Substitutions in a minibinder against a Bacillaceae glycerophosphodiester phosphodiesterase

Target sequence: MASLTIFGHRGSSGTHPENTLISFQAANKAGANGIELDVQLTKDGIPVVIHDERVDRTTNGVGWVKDFLYEDLIRLDAGQSFSSRFQGTPIPSLDEVLEWITSTTLSLNIELKTGYVSYEGIEDKILALLNHYQLKDRCIISSFNHYSVKHITQTDSPPETAILIMEKLVEPWDYLKKVGAHGLHIEWQSLDEDLMHNTQKRGIPVRAFTVNDQKEILKAQKLGCDAIFTDFPASSIQSF

Starting binder: DIIERFAKRLEYYNPKEFKSLLRGVKIYIEDFFGGGFEELAEKYFPRIKSVEEFIEFLKLFSTSELRRLYYYLFV

Here is the predicted structure of the unmutated complex.
């Protein structure tokens, strides 16, 4: 079987509260090759791990992440919205997650959430943290905001980068060169043989999100995807 | 088809996750779509008790609006 890298999407988010340490720990325990997480900034400039620009969906709080001081944000319950057995689970800082990752062999994908909210300095703050923990070589930085990706690619000794897209682009390999990005992260339903042939021919990694069905996992593997992002790393691993 | 993408993504949601999804949808509509969609949500949200009813609710939106909502919730 060709190897397929398995990233736990926001950790093991199908079984544990998304974007929390307990979700990341569950993905690691399941044998995932890496984890994917989303980063935003607090009012006082602390990188925190949360997908939405607002706290309302995944916590007991109300409001924009950018309007919380970090010390107030971490008092929110980010576990009970998934299941009452996870009551009291906090939103983690990126610093906390990176410190924990150093005790593992996991690869890391960091998604920058810069499409709606402009977070001044977020790219450089994330790079500084990766450098502090010596994790640049284990990390991929991705975004739907390709200007954020371009910013990363233009720094000294950047980590690997990828652009995120939902739909197929005409000749995305040429567009990647304009951004300076290494890889392409694409919604799984937009995969096809022509895309995979042309990207493989050029040494461009292609990673598919969000792939949860065993049938879809096997299809992504057959097409030759470099990785998948899945909410269910344990069951995805068992497909092999 | 974007509605099929929603249905596929929701296939594995437990009841608490679905409640949280609906809370997220309501907040998104209020904050990002504007006033006309707030009325729409108030009219239809009390009737949404299942994923199937939510999928029917989604059919009230344009493809562009559904892609923005999908991105906000799942991507």
């Amino acid at each position: 079987m060709a190897s397929l890298t398995i990233f736990g999407h926001r950790g093991s988010s199908g079984t544990h509260p998304e974007n929390t340490l307990i979700s990341f720990q569950a993905a690691n325990k399941a044998g995932a090759n890496g984890i994917e997480l989303d980063v935003q900034l607090t009012k006082d400039g602390i990188p925190v791990v949360i997908h939405d620009e607002r706290v309302d969906r995944t916590t007991n709080g109300v409001g924009w992440v950018k309007d919380f001081l970090y010390e107030d944000l971490i008092r929110l319950d980010a576990g009970q919205s998934f299941s009452s057995r996870f009551q009291g689970t906090p939103i983690p800082s990126l610093d906390e997650v990176l410190e924990w990752i150093t005790s593992t062999t996991l690869s890391l994908n960091i998604e920058l959430k810069t499409g709606y909210v402009s977070y001044e300095g977020i790219e450089d703050k994330i790079l500084a943290l990766l450098n502090h923990y010596q994790l640049k070589d284990r990390c991929i930085i991705s975004s739907f905001n390709h200007y954020s990706v371009k910013h990363i690619t233009q720094t000294d000794s950047p980590p690997e980068t990828a652009i995120l897209i939902m739909e197929k682009l005409v000749e995305p390999w040429d567009y990647l060169k304009k951004v300076g990005a290494h890889g392409l992260h694409i919604e799984w339903q937009s995969l096809d043989e022509d895309l995979m042939h042309n990207t493989q021919k050029r040494g461009i990694p292609v990673r598919a999100f969000t792939v949860n069905d065993q049938k879809e996992i096997l299809k992504a593997q057959k097409l030759g995807c470099d990785a998948i992002f899945t909410d269910f790393p344990a069951s995805s691993i068992q497909s092999f | 088809d974007i509605i099929e993408r929603f249905a596929k993504r929701l296939e594995y949601y437990n009841p608490k996750e679905f409640k949280s999804l609906l809370r997220g949808v309501k907040i998104y509509i209020e904050d990002f779509f504007g006033g006309g969609f707030e009325e729409l949500a108030e009219k239809y949200f009390p009737r949404i008790k299942s994923v199937e009813e939510f999928i029917e609710f989604l059919k009230l939106f344009s493809t562009s609006e559904l892609r923005r909502l999908y991105y906000y919730l799942f991507v």

All structures and binding effects described here were computed, not measured.

1. The first design combined N14→L and L73→E. Binder loop residue N14 had hydrogen-bonded to the backbone of target F82, while L73, in helix 5, grazed target R10, H51 and R57. The predicted binding verdict was strongly unfavorable, and the starting binder remained the parent. No reliable pose emerged, so the lost hydrogen bond and the added charge were both possible causes.

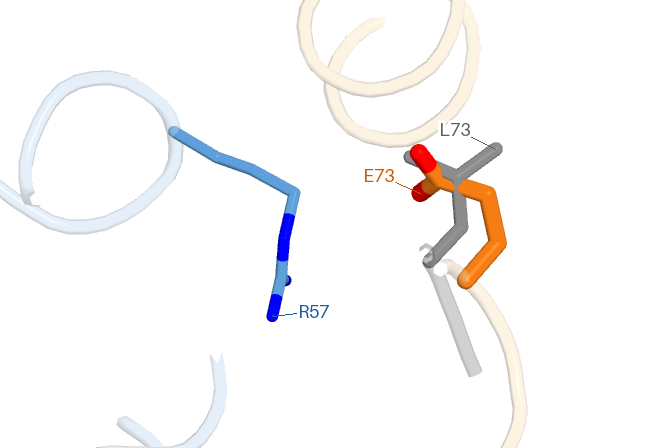
L73→E near target R57, with the old side chain gray, the new one orange and target residues blue. Dashes in these pictures mark polar contacts in a single prediction; the text follows the consensus of the predictions, so the two can differ.

2. S20→G removed a helix 2 hydrogen bond to the backbone of target S81, and L73→F enlarged the loosely contacting leucine. Predicted affinity improved greatly, and this design became the parent. F73 packed against target D52 and R57, G20 skimmed R57, and binder E17 and Y72 gained hydrogen bonds to the target backbone. An aromatic face suits an arginine neighbor, although glycine may also have allowed a closer approach.

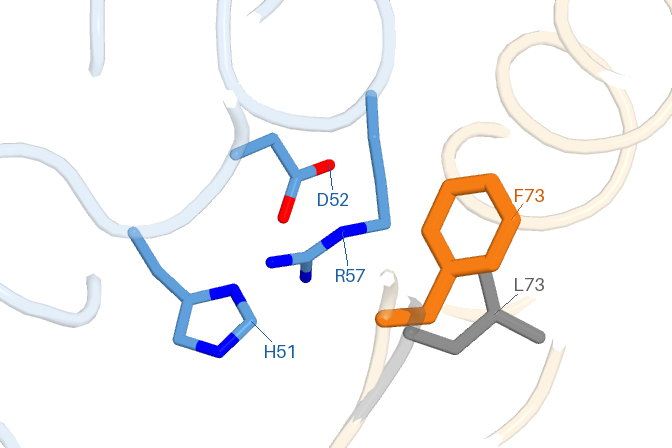
L73→F with target H51, D52 and R57.

3. K16→Q replaced a helix 2 lysine resting on target F82 and S83, and F73→Q replaced the ring against target D52 and R57. The changes sharply decreased predicted affinity and were discarded. Q16 retained only S83, and Q73 merely brushed target H51 and R57. Loss of the aromatic packing was a plausible cause.

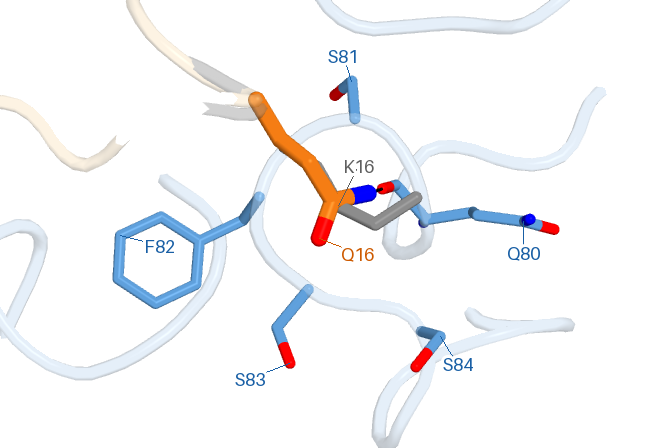
K16→Q beside the target loop from Q80 to S84.

4. R9→A, F32→L and Y70→L shortened three side chains. In the starting complex, R9 of helix 1 formed a salt bridge with target D231, F32 lay against target W64 and Y116, and Y70 against target M166. This binder was predicted to grip much worse and was dropped. It could not be placed with confidence, and the damage could not be assigned to any one substitution.

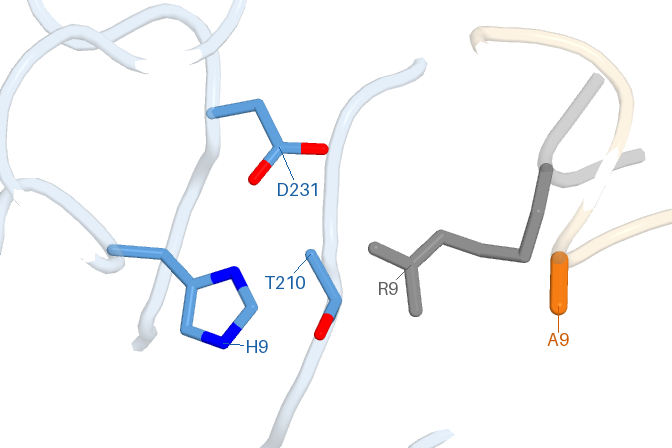
R9→A with target H9, T210 and D231.

5. F32→H altered the helix 2 contact with target W64 and Y116. V75→H replaced the terminal valine, which touched target F144, M166 and F209 and bonded through its backbone to H51. The predicted effect was an improvement, and both were carried forward. H32 kept only Y116, whereas H75 packed on target F209, hydrogen-bonded to T210 and made a backbone bond to H9. Binder Y72 and F73 gained bonds to target E53 and R10, respectively, suggesting a better-seated C-terminus.

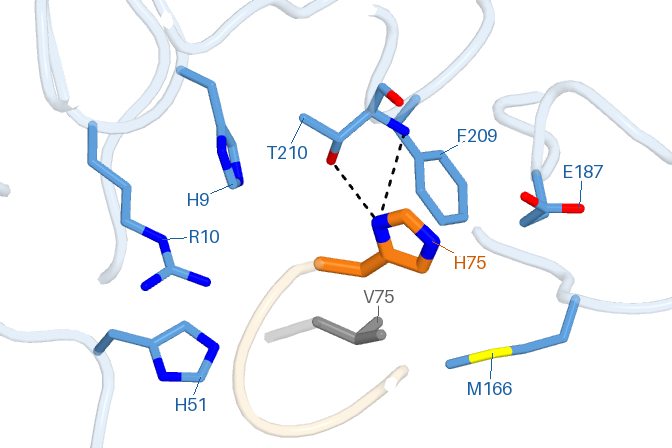
V75→H among target H9, H51, M166, F209 and T210.

6. Y12→Q, E17→Q and I27→L came together. Y12 had lain on target F232, E17 on target F82 with a backbone bond to S81, and I27 on target R54 and D56. The computed verdict was favorable, making this the new parent. The replacements packed against the same partners, and the S81 bond disappeared, so the contacts did not explain the gain.

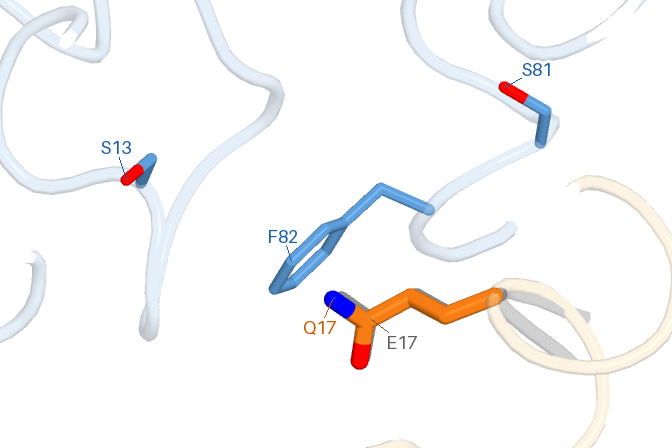
E17→Q with target S13, S81 and F82.

7. K16→Q, at the contact with target F82 and S83, was paired with Y72→L. Y72, in helix 5, had packed on target H51 and D52 and hydrogen-bonded to H51 and E53. Predicted affinity was greatly reduced, and the parent stood. Q16 gained bonds to the backbone of target Q80, S83 and S84, but L72 hardly reached the tyrosine's partners, making the missing ring the likelier cause.

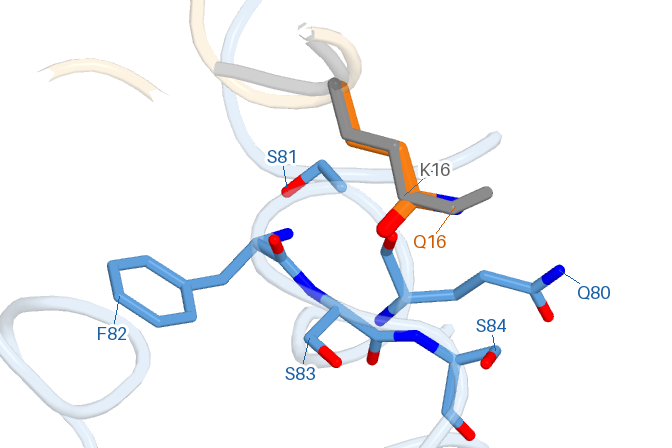
K16→Q with target Q80, S81, F82, S83 and S84.

8. The next design carried R5→K, K16→G and H75→L. R5, in helix 1, had formed a salt bridge with target E187 and a hydrogen bond with Q189. K16 had touched target F82 and S83, and H75 target M166, E187, F209 and T210. The changes left predicted affinity essentially unaltered and were not adopted. K5 preserved the arginine's interactions, G16 made little contact, and L75 kept F209 while bonding through its backbone to target H9 and R10. Neither K16 nor the imidazole at 75 appeared essential.

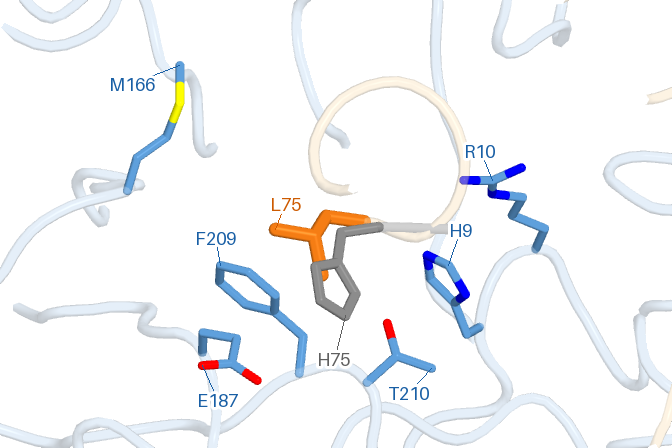
H75→L with target H9, R10, F209 and T210.

9. K16→E reversed the charge beside target F82 and S83, while F73→L removed the ring lying on target R57 at a position whose backbone bonded to R10. The binder was predicted to grip worse, and the parent was retained. E16 shifted to target S81, and L73 only grazed R10 and R57. This fitted a preference for phenylalanine at 73, though the charge reversal may have contributed.

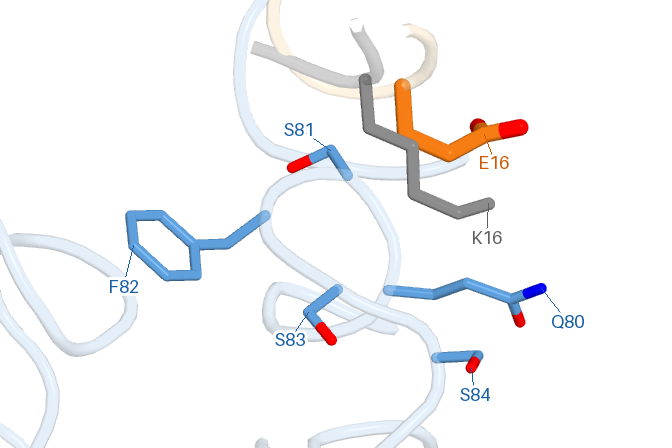
K16→E beside target residues Q80 to S84.

10. L21→V changed a helix 2 residue at the fringe of target R57, and F74→N changed one whose backbone bonded to target T210. The predicted effect was a large reduction, and both were rejected. V21 remained marginal, N74 lost the bond, and binder Y72 and F73 lost their backbone bonds to target H51 and R10. F74 may have held the end of helix 5 in position.

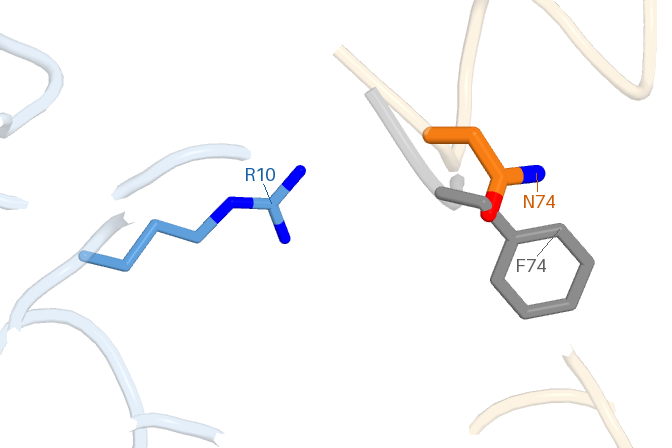
F74→N near target R10.

11. Q12→F, G24→E and R67→K were made together. Q12 had rested on target F232, G24 in helix 2 had lain just within reach of target R57, and R67 had formed a salt bridge with target E167. The predicted verdict was strongly unfavorable, so the parent was unchanged. The model gave no dependable pose. Since position 12 had already held an aromatic ring and lysine preserved the charge at 67, crowding by E24 was a reasonable suspect.

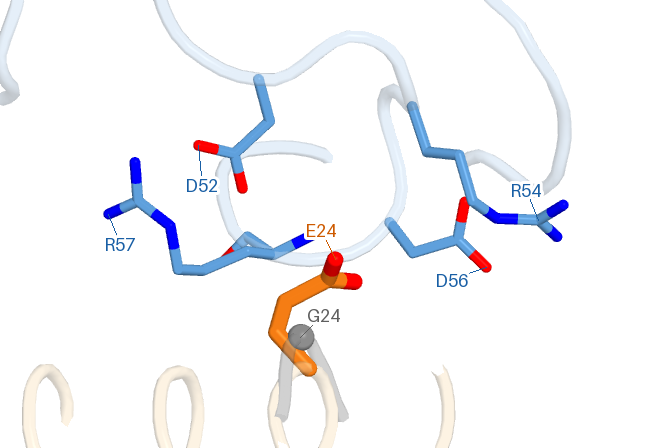
G24→E with target D52, R54, D56 and R57.

12. K16→V, next to target F82 and S83, accompanied D31→K, at a helix 2 aspartate that paired with target R54 and touched W64. Predicted affinity was reduced, and neither was kept. V16 packed on target S81, while K31 retained W64 but lost the salt bridge. A positive charge near R54 was probably unwelcome.

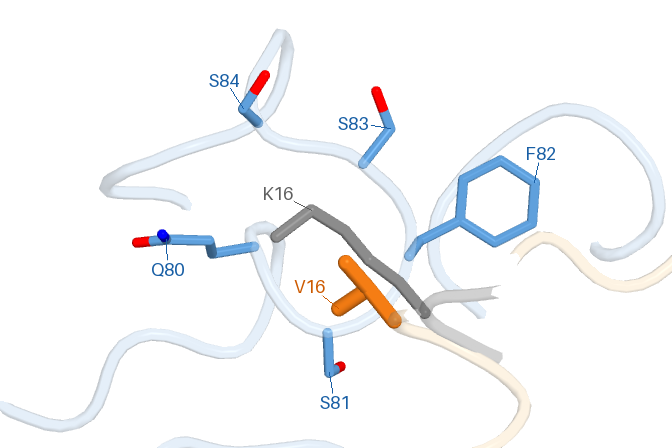
K16→V alongside the target's Q80 to S84 loop.

13. R9→Y replaced the partner of target D231, and N14→V the hydrogen-bond donor to target F82. The pair markedly decreased predicted affinity and was set aside. Y9 scarcely touched the target, V14 had no stable contact, and the salt bridge from binder R5 to target E187 also broke. Neither replacement could reproduce the original polar interaction, which likely loosened helix 1 and its loop.

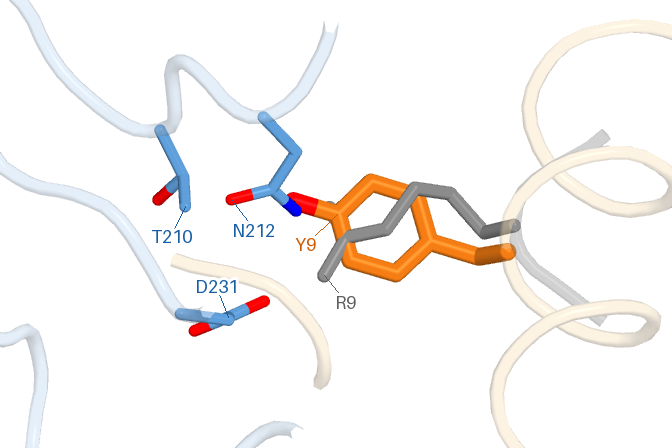
R9→Y with target T210, N212 and D231.

14. Q17→I and Y71→W changed residues packed on target F82 and M166, respectively, and R23→K changed a helix 2 arginine bonded to the backbone of target D56 and R57. This binder was predicted to grip less well and did not replace the parent. I17 and W71 kept their partners, but K23 only rested against D56. Lysine probably could not match the reach and bonding geometry of the guanidinium group.

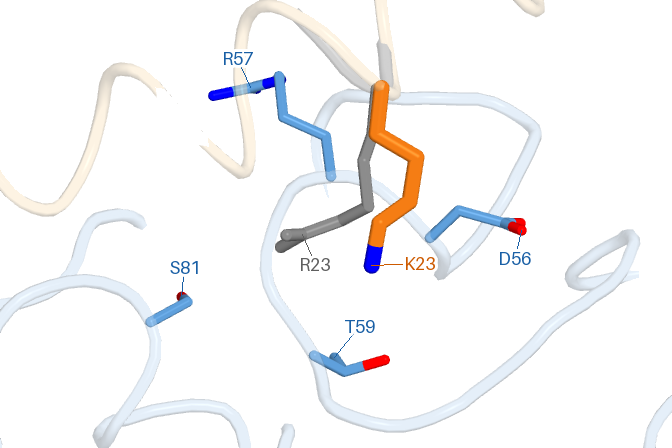
R23→K with target D56, R57, T59 and S81.

15. R5→I removed the side chain engaging target E187 and Q189, and N14→S shortened the one bonded to target F82. The computed effect on binding was a reduction, and the parent stayed. S14 maintained the hydrogen bond, whereas I5 only brushed Q189. Given that lysine had been tolerated at position 5, the missing positive charge was the likelier explanation.

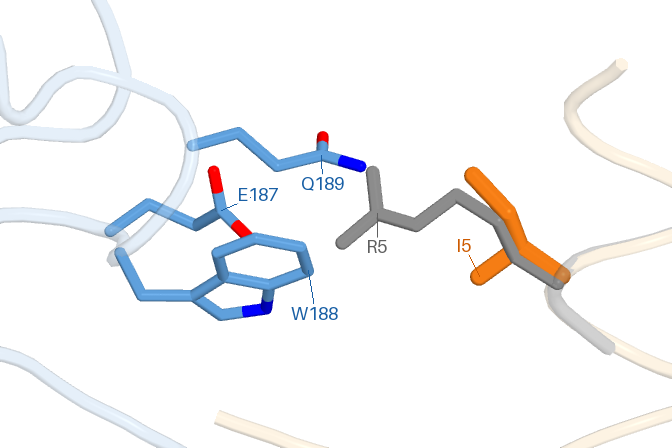
R5→I with target E187, W188 and Q189.

16. Y71→N and Y72→F altered neighboring helix 5 tyrosines, the first against target M166 and the second against target H51, D52 and E53. The predicted verdict was neutral, and the parent was kept. N71 still touched M166. F72 lost the hydrogen bonds to E53 but retained the packing and the backbone bond to H51, suggesting that the ring mattered more than the hydroxyl.

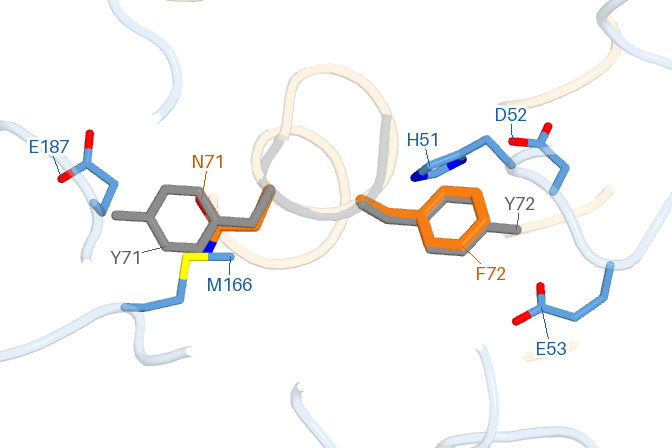
Y72→F and Y71→N with target H51, D52, E53 and M166.

17. K16→G removed the side chain on target F82 and S83, and H32→F restored the original residue beside target Y116. Predicted affinity was about unchanged, and neither was carried forward. G16 again made little contact, and F32 regained target W64. The apparent tolerance at 32 hinted that V75→H had supplied the gain in design 5, although no design isolated it.

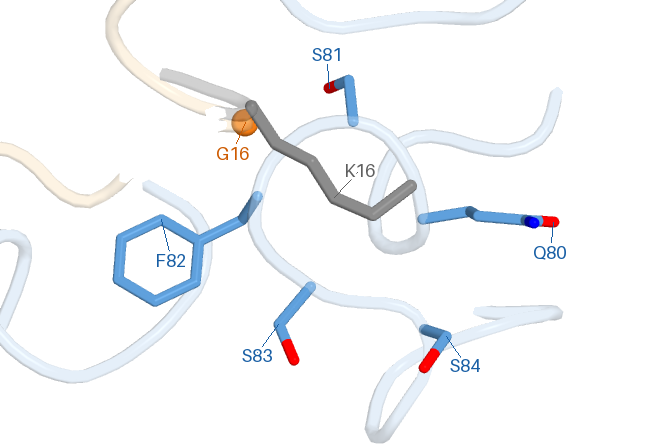
K16→G next to target Q80, S81, F82, S83 and S84.

18. L21→D introduced a charge at the edge of target R57, and Y72→T removed the ring from target H51, D52 and E53. The changes greatly decreased predicted affinity and were discarded. No trustworthy complex was obtained. The result agreed with a need for an aromatic residue at 72, but aspartate could also have destabilized helix 2.

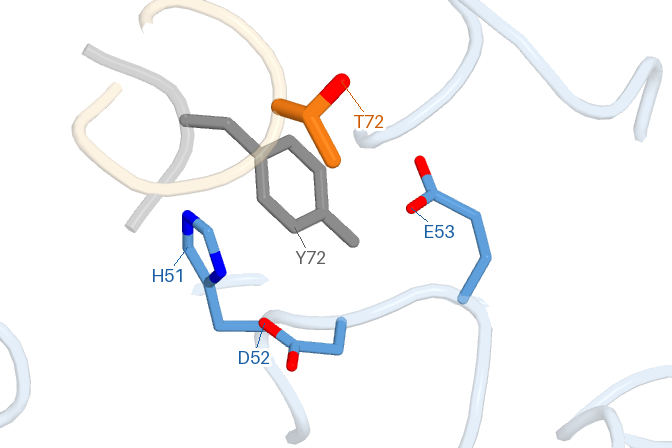
Y72→T with target H51, D52 and E53.

Design 6 was the best overall, carrying Y12→Q, E17→Q, S20→G, I27→L, F32→H, L73→F and V75→H. It was predicted to bind far better than the starting binder, and its interface was modelled with confidence.

Final binder: DIIERFAKRLEQYNPKQFKGLLRGVKLYIEDHFGGGFEELAEKYFPRIKSVEEFIEFLKLFSTSELRRLYYYFFH

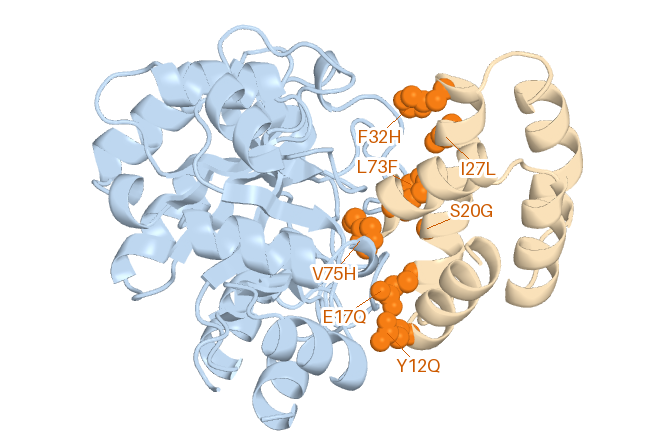
The final complex, with the target pale blue, the binder pale orange and side chains differing from the start as orange spheres.

Because every design combined substitutions, preferences at single positions remained inferences. The predictions favored an aromatic C-terminal anchor: tyrosine or phenylalanine at binder position 72 against target H51 to E53, phenylalanine at 73 against target R57, and phenylalanine at 74, with histidine or leucine at 75 against target F209. Around this anchor they favored complementary charges, with arginine or lysine at 5 for target E187, arginine at 9 for target D231 and aspartate at 31 for target R54. The salt bridges from binder K8 and R67 to target D213 and E167 also persisted in the final design. Arginine at 23 and a small hydrogen-bond donor at 14 suited the target's exposed loop backbone, and glycine at 20 and 24 suited the approach to target R57. Binder positions 16, 32 and 71 appeared more permissive. The predictions disfavored non-aromatic residues at 72 to 74, loss of the positive charges on helix 1, a positive charge at 31, hydrophobic residues at 14 and, more tentatively, replacing L21 or enlarging G24.